Scientist: The target is Maintenance of telomere capping protein 2 (MTC2) from Saccharomyces cerevisiae: MGDHNLPDFQTCLKFSVTAKKSFLCMYRDSVSKEKLASSMPSTCDIQLKRAINDAYPGGGIKVTVLNSTTASLDSLATTHVKEFEIVIIPDINSLLQPDQAKLVKIMRDCTVAIEKAQSTRIFIGVVHWNNPVQPSGAAKDGDEAGKPAPKTRIFLPTSLRMGAWLKHKFWFACAPPYLDFESSTESSINTRANNSIGMAEEEKQEPESKRSIILNEEANLNDVFVGSTVRRYILDIMVHLRTHRLTYNAKAGGVYTNSLDDVVLLSRLIGLHSGKMFVSPSHVKEASRWYFPMHLELVQRSSMDSSLLYGSDPNLVDEMLEKLAKIKCEEVNEFENPLFLESLVVKNVLSKVVPPV

The starting nanobody, numbered sequentially like the target, is: EVQLVESGGRLVRTGGSLRLSCAASGFTFSNYAMGWFRQAPGKEREVVAAISYGSGSTWHADFVKGRFTISRDNAKNTVYLQMNSLKPEDTAVYYCAAEPYFGTLEDWTYDYWGQGTQVTVSS

In silico complex, binder last:
Amino acid sequence: MGDHNLPDFQTCLKFSVTAKKSFLCMYRDSVSKEKLASSMPSTCDIQLKRAINDAYPGGGIKVTVLNSTTASLDSLATTHVKEFEIVIIPDINSLLQPDQAKLVKIMRDCTVAIEKAQSTRIFIGVVHWNNPVQPSGAAKDGDEAGKPAPKTRIFLPTSLRMGAWLKHKFWFACAPPYLDFESSTESSINTRANNSIGMAEEEKQEPESKRSIILNEEANLNDVFVGSTVRRYILDIMVHLRTHRLTYNAKAGGVYTNSLDDVVLLSRLIGLHSGKMFVSPSHVKEASRWYFPMHLELVQRSSMDSSLLYGSDPNLVDEMLEKLAKIKCEEVNEFENPLFLESLVVKNVLSKVVPPV
Amino acid sequence: EVQLVESGGRLVRTGGSLRLSCAASGFTFSNYAMGWFRQAPGKEREVVAAISYGSGSTWHADFVKGRFTISRDNAKNTVYLQMNSLKPEDTAVYYCAAEPYFGTLEDWTYDYWGQGTQVTVSS
């Protein structure tokens, strides 16, 4: 995976099922709208259901699609199933704030049920995103007095349109699954697609006929060693993220206490997937690139608490916001990653924090 | 320039119906949550209804539930408030507002506001 791209759906699904963690899937709205007239008649829930069934053939996982309504949320709160259940929320970032709060409570209750071994329900939230809308003042007649076509001020870095407490119920975000009509023949070699990241390639000769992928990974995950110096390294990364110039200090940069446990768990999964029984600093770096961009809270407006960042110099805040807007308009689209700016902050922190020897 | 222009406010009798419209320009309308607020003389501004961006989940305040319906037409860049079974206490200036986050119900989170349209319900 490139440092600028969202991780692939297949690996994220495998890790999330093994760890019993919920995750986000990022769908670009402008691509969907461009394909309405000429595209295949499939929706994100159909694509996700197919990708889950391809990864876990033979059942054992129930897939439920939740309509984004108050009534559907209320029904979900009272329903339990015995199977491993994946609930797809096809438009999670269209929920109004009161329904987001309901979902947080539901997901909290599901976490407790997992901890008590009563039931297993995890969520895939589909986030629909497009280029940020800029306020008016941008002239777009393509000519203009001395300035190039306007670099419009956009004070909307990627927020995902989710409340912070809801975002923290999901541990990372991934790209949508790649599906084409010929891949079903090639997805019979799904261990090779899974193997682009690691472990399954090492066992691809007989993966489907010999064992359950879930059972093999659960059996080994608890044996992956995490040393105290590695835990300290994760904490050092978290401190640097909380204090980074671009992060919103009033919200600890979006880096909360439970981040340590999640990054440790993800580091174990990455280590195991690469064939290691221990976590190295390189595993922590990759886990950090997956985990933190979705959780970071960046400065979005000059009216935010800029006095903590720049004292009384609003011109520096405006310069920073203009650079953020340029990155948002140019690089986010190029890499198909609405979290590109957040990923850049993580990359910057990782370059500064010295890993253990 | 961002503009929100309300229309449709007028005098109606108790029990009547009225549809308010808010035409939006200067931003990508489908990316914004929209809200209707109202303010009666001497009272604080209060949220009436909200609709999320995109195809839009809706929320309605309890005091208008079942009587008012918010909707949006992204092709026309317009949000509507259908008001049925009007009561004298519905008399207020109604404001359209736009919010780029996740559709909160707090007026201070809305970045852009219309000038308002007067609705008067006679007894």

Colleague: All the structures and binding effects we discuss are computed, and none is measured.

Scientist: What do Ala50→Thr, Gly54→Ser and Ser55→Gly do in the binder's CDR2 loop?

Colleague: The design ranks as poorly as the start, which remains the running best. Neither has a reliable placement on the target, so there are no contacts to interpret.

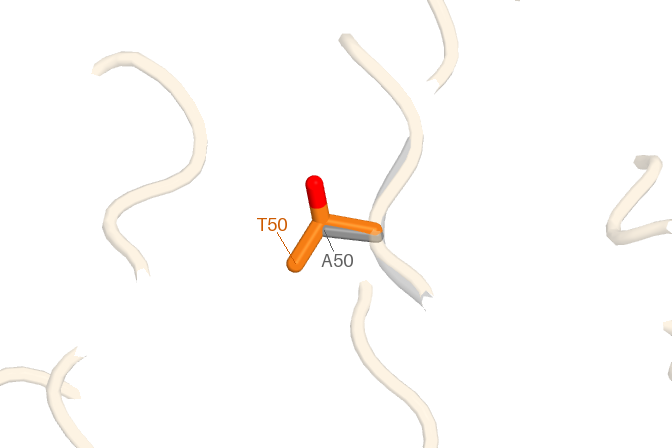
Ala50→Thr, with the old binder overlaid on the new pose and no target residue nearby (close-ups show old side chains gray, new ones orange and target residues blue). Here and below, any dashes link polar atoms that lie close in one sampled model; the description keeps to bonds found in a majority of the models.

Scientist: And Phe102→Tyr in CDR3?

Colleague: It ranks just as poorly and is dropped. With or without the added hydroxyl, no convincing pose emerges.

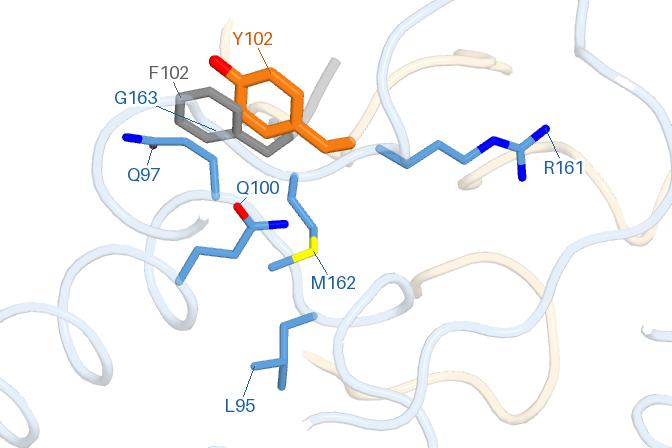
Phe102→Tyr, with target Gln97, Gln100, Arg161 and Met162.

Scientist: What about Gly54→Ser alone in CDR2?

Colleague: That ranks better and becomes the running best. A credible pose appears, with Ser54 grazing target Asp91 and Ser94. Such light contact explains little, though serine may restrain the loop more than glycine does. Context matters, since it gives no benefit alongside Thr50 and Gly55.

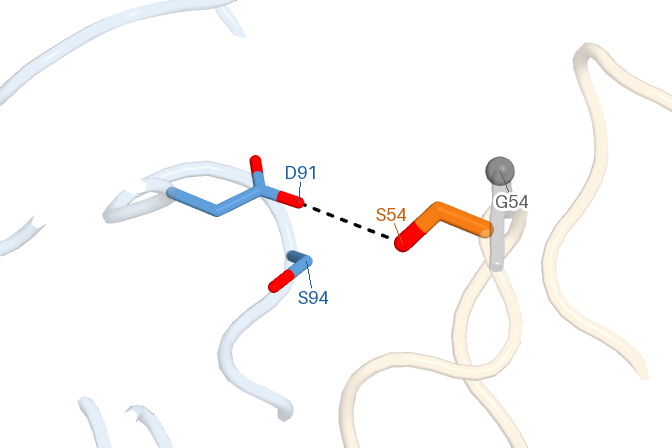
Gly54→Ser, with target Asp91 and Ser94.

Scientist: Suppose we add Ser55→Gly in CDR2, with Glu106→Arg and Asp107→Ser in CDR3?

Colleague: These substitutions are expected to reduce affinity and are discarded. None of the three positions holds a steady target contact before or after. The pose moves, but the contacts don't reveal why.

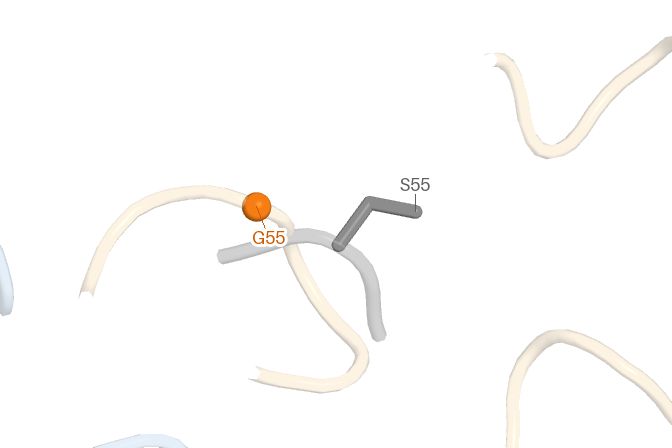
Ser55→Gly, with no target residue close enough to draw.

Scientist: How about Ser54→Arg and Ser55→Gly in CDR2, plus Asp111→Gln in CDR3?

Colleague: The design ranks slightly better, and all three carry forward. Where serine only brushes the surface, the long, positive Arg54 forms salt bridges with target Asp29 and Asp91 and rests against Asp91 and His128. Binder position 55 stays unengaged, position 111 loses a faint contact with target Arg301, and binder Tyr101 stops packing against target Ser159. Charge pairing may help, but its contribution isn't isolated.

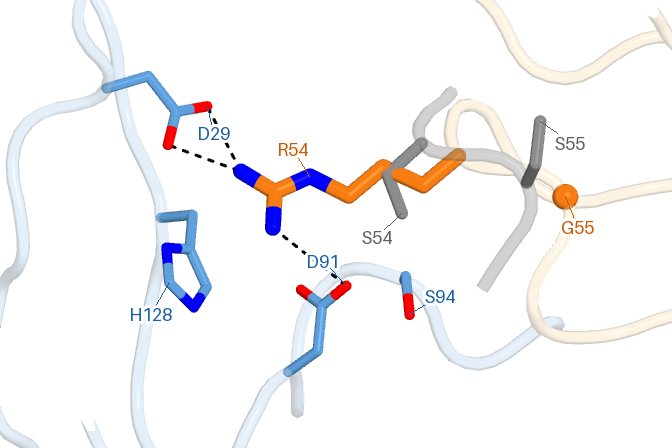
Ser54→Arg and Ser55→Gly, with target Asp29, Asp91, Ser94 and His128.

Scientist: What follows from Asn31→Arg in CDR1, Ser57→Phe in CDR2 and Gly103→Phe in CDR3?

Colleague: This ranks far worse and is rejected, with no reliable pose left. In the running best, Asn31's backbone hydrogen-bonds to target Arg161, Ser57 to target Asp99, and Gly103's backbone to that of target Gln97. Phenylalanine lacks serine's hydroxyl and may crowd the close approach that glycine allows, although any of the three substitutions could be responsible.

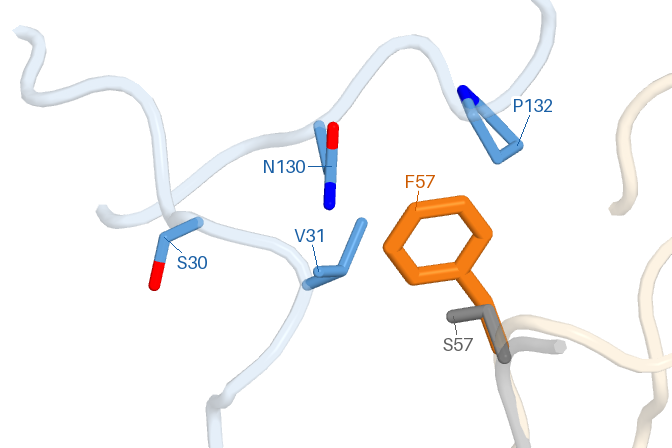
Ser57→Phe, with the old binder overlaid on the new pose, near target Ser30, Val31, Asn130 and Pro132.

Scientist: And Glu106→Ser with Asp107→Ser in CDR3?

Colleague: The pair ranks slightly worse, so both acids stay. Neither position steadily touches the target in either design. The pose shifts and binder Ser57 gains a hydrogen bond to target Leu96's backbone, which leaves the decline unexplained.

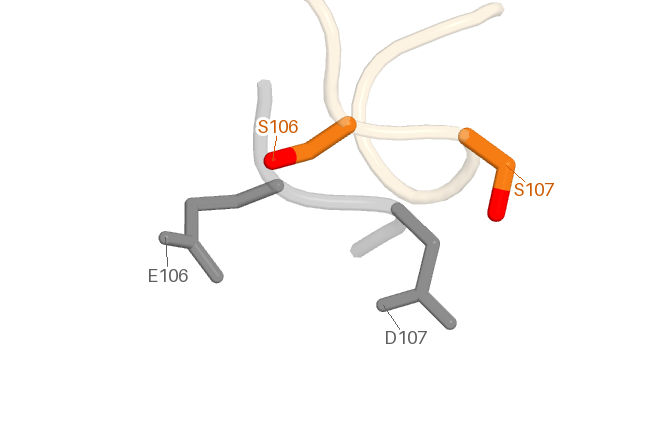
Glu106→Ser and Asp107→Ser, with no target residue close enough to draw.

Scientist: What about Ala33→Asn in CDR1, Gly56→Asp in CDR2 and Phe102→Met in CDR3?

Colleague: Together they are expected to enhance affinity, giving a new running best. Unlike alanine, Asn33 just reaches target Leu96 and Arg161. Position 56 trades a light touch on target Thr69 for a hydrogen bond to Ser94, despite the like charge of nearby target Asp91. Binder Ser52 switches its hydrogen bond from target Ser94's backbone to its side chain, and binder Ser57 gains one to target Ser68's backbone.

Met102 keeps phenylalanine's packing against target Arg161, Met162 and Gly163, loses that against Gln97 and Gln100, and pairs backbones with Gln97. A flexible chain may fit better than a ring here, but no substitution earns sole credit.

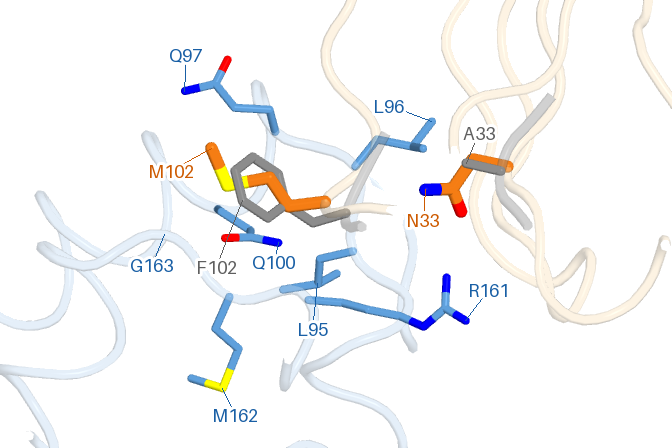
Phe102→Met and Ala33→Asn, with target Leu96, Gln97, Arg161 and Met162.

Scientist: How do Ser52→Asn and Asp56→Gly fare in CDR2?

Colleague: They rank about the same and aren't kept. Asn52 bonds to target Ser94's backbone instead of its side chain and adds packing against Leu96. Gly56 gives up aspartate's bond and like-charge neighbor, pairing backbones with target Thr70. As the pose shifts, binder Met102 loses its bond to target Gln97, so gains and losses may cancel.

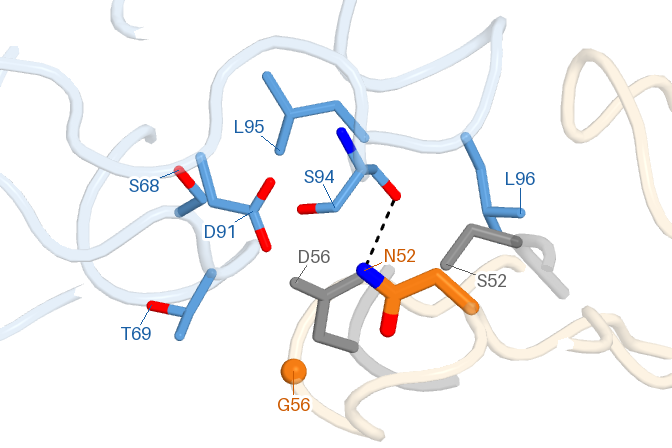
Ser52→Asn and Asp56→Gly, with target Thr69, Asp91, Ser94 and Leu96.

Scientist: And Arg54→Tyr with Asp56→Tyr in that loop?

Colleague: That design ranks worse and is set aside. Arg54's salt bridges and Asp56's hydrogen bond vanish as the binder moves. Tyr54 now lies against target Ser32 and Lys33, and Tyr56 against target Lys35 and Ala37. Two bulky rings may not fit the original polar site.

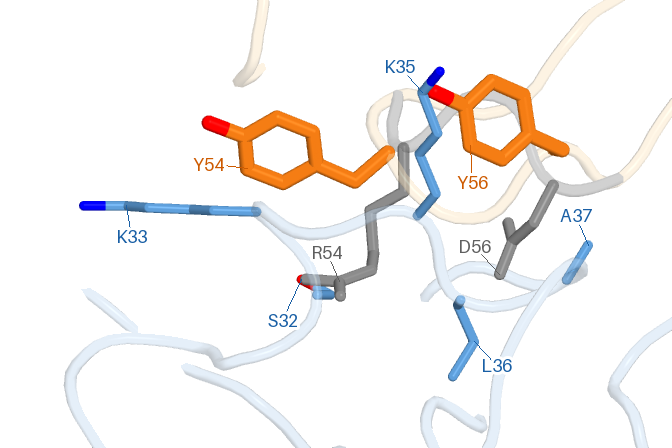
Arg54→Tyr and Asp56→Tyr, with the old binder overlaid on the new pose, near target Ser32, Lys33, Lys35 and Ala37.

Scientist: What does Arg54→Thr do by itself?

Colleague: Predicted affinity hardly changes, and arginine stays. Thr54 loses the salt bridges but packs against target Ser94, while binder Tyr53 gains packing against target Asn93. The salt bridges therefore seem replaceable, perhaps because burying charges costs much of what pairing them returns.

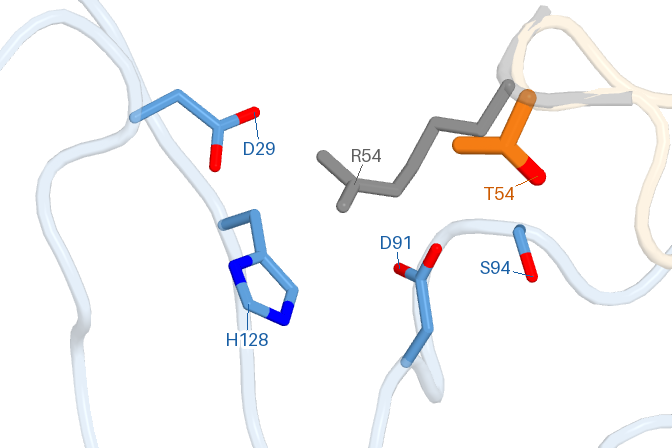
Arg54→Thr, with target Asp29, Asp91, Ser94 and His128.

Scientist: What about Tyr101→Leu and Thr104→Ser in CDR3?

Colleague: The ranking is about level, so the running best stands. Leu101 only skims target Ser159, where tyrosine packs, along with Arg161 and Met304. Ser104 replaces threonine's packing against target Gln97 with a hydrogen bond. The binder also gains packing at target Glu34 and Ala37 but loses bonds from its own Ser57 and Met102, possibly an even trade.

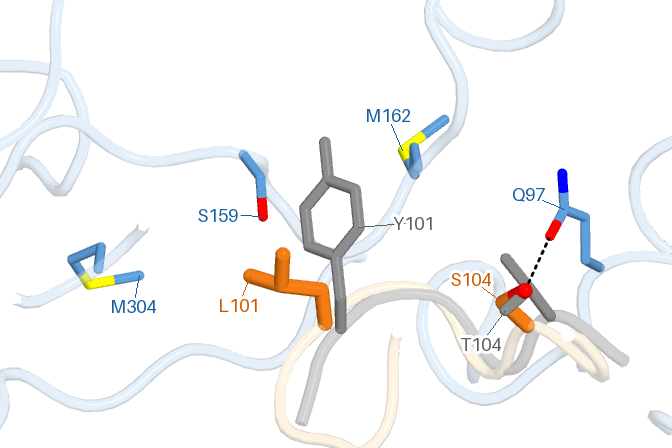
Tyr101→Leu and Thr104→Ser, with target Gln97, Ser159, Met162 and Met304.

Scientist: And Asp56→Gly in CDR2 with Asp107→Lys in CDR3?

Colleague: Little change in affinity is expected, and neither is adopted. Gly56 merely brushes target Ser68 and Ser94, so relief from repulsion by target Asp91 may be offset by the lost hydrogen bond. Position 107 has no lasting contact with either charge.

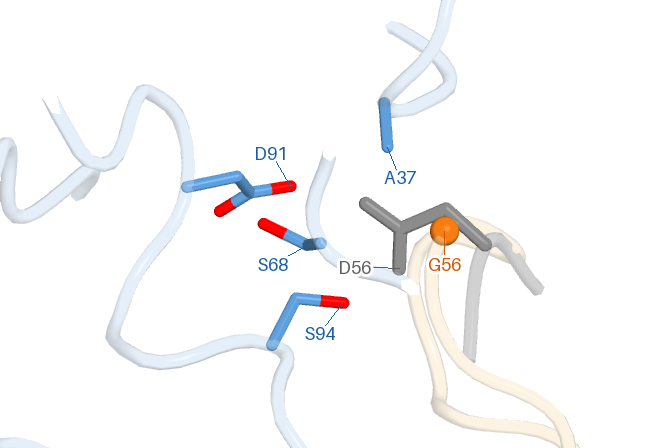
Asp56→Gly, with target Ala37, Ser68, Asp91 and Ser94.

Scientist: How does Met102→Leu in CDR3 compare?

Colleague: It ranks slightly better and becomes the running best. Leu102 keeps the backbone bond with target Gln97 and the packing against Arg161, Met162 and Gly163, while binder Ser52 and Ser57 lose some contacts. The contacts don't explain the gain, though the less flexible leucine may cost less to hold in place.

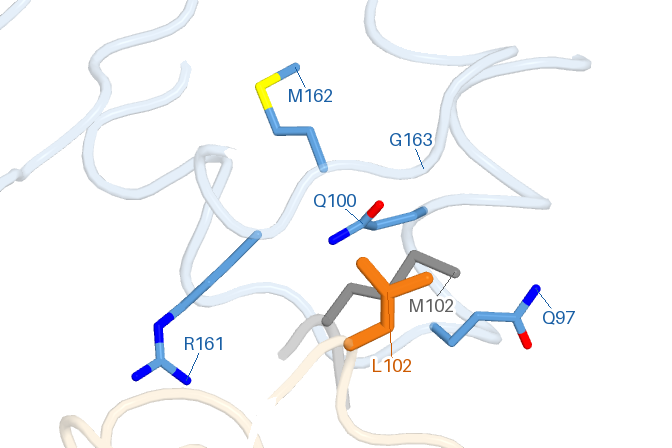
Met102→Leu, with target Gln97, Gln100, Arg161, Met162 and Gly163.

Scientist: What about Asp56→Gly and Thr58→Ile in CDR2, with Tyr101→Leu, Thr104→Ser and Trp108→Lys in CDR3?

Colleague: The combination is expected to enhance affinity, and all five are kept. Gly56 removes both the like charge beside target Asp91 and the bond to Ser94. Ile58 grazes target Leu96, as threonine does, and also Thr70. Leu101 loosens packing against target Ser159 and Arg161, Ser104 swaps packing for a hydrogen bond to target Gln97, and position 108 stays unengaged.

Binder Ser52 and Ser57 gain bonds to the backbones of target Ser94 and Leu96, respectively, while Leu102 loses its bond to target Gln97. The substitutions at 56, 101 and 104 bring no gain in earlier combinations, so Ile58, Lys108 or the new context may matter.

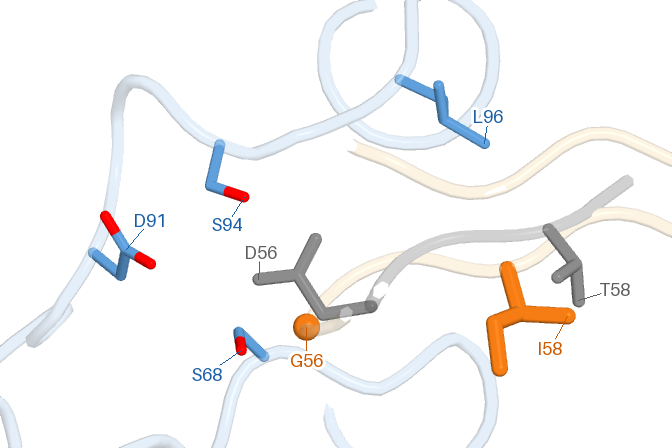
Asp56→Gly and Thr58→Ile, with target Ser68, Asp91, Ser94 and Leu96.

Scientist: And Tyr53→Glu with Arg54→Thr in CDR2?

Colleague: This ranks worse, leaving the running best in place. Tyr53 hydrogen-bonds to target Asn93 and packs against Ser94 and Arg161, whereas Glu53 lies against target Lys33 and Ser94 in a shifted pose. Thr54 exchanges the salt bridges for packing against target Leu36. Since Arg54→Thr alone is neutral in an earlier design, replacing tyrosine is the likelier cause.

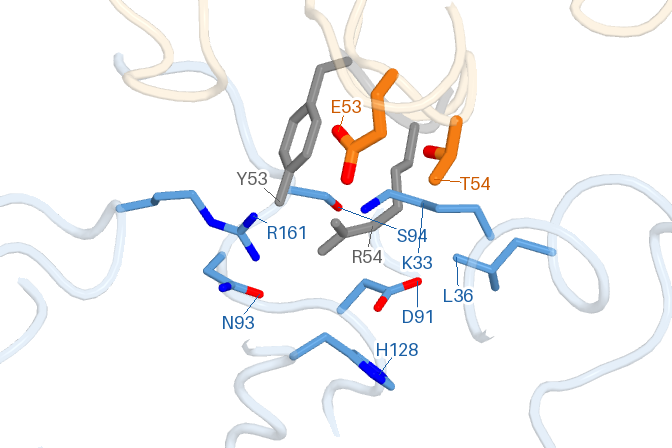
Arg54→Thr and Tyr53→Glu, with target Lys33, Leu36, Asp91, Asn93, Ser94 and Arg161.

Scientist: Which design is best overall?

Colleague: The one from the five-substitution step, which ranks far better than the start and has a confidently predicted interface: EVQLVESGGRLVRTGGSLRLSCAASGFTFSNYNMGWFRQAPGKEREVVAAISYRGGSIWHADFVKGRFTISRDNAKNTVYLQMNSLKPEDTAVYYCAAEPLLGSLEDKTYQYWGQGTQVTVSS

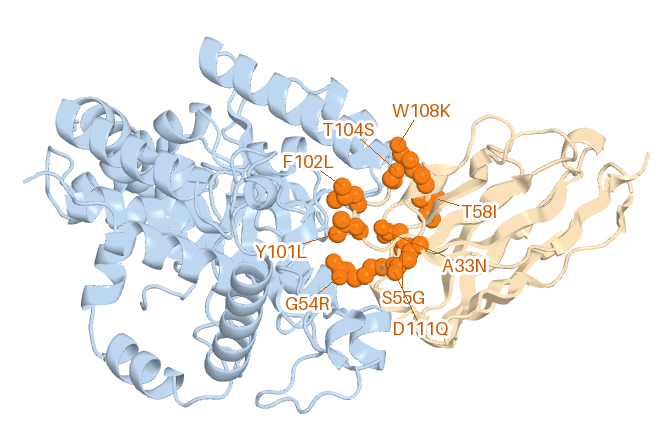
The final complex, with the target pale blue, the binder pale orange and side chains that differ from the start as orange spheres.

Scientist: So what does this target want from a binder?

Colleague: The predictions favor hydrogen bonds and packing along target Asn93 to Gln100 and around Arg161 and Met162. In CDR2, that means small hydroxyl side chains at 52 and 57, tyrosine at 53, and Trp59 against target Pro98. Arg54 complements target Asp29 and Asp91, though threonine can do about as well.

In CDR3, they favor leucine at 102 against target Arg161 and Met162, Gly103 and Ser104 bonding to target Gln97, and Leu105 against target Pro98. The backbones of binder Asn31 and Pro100 hold target Arg161, and binder Asn33 meets target Leu96. Many of these preferences rest on modelled contacts rather than isolated substitutions.

The predictions disfavor enlarging binder positions 31, 57 and 103 together, placing tyrosines at both 54 and 56, and combining Glu53 with Thr54. They also lean against replacing both acids at 106 and 107, even though neither steadily touches the target.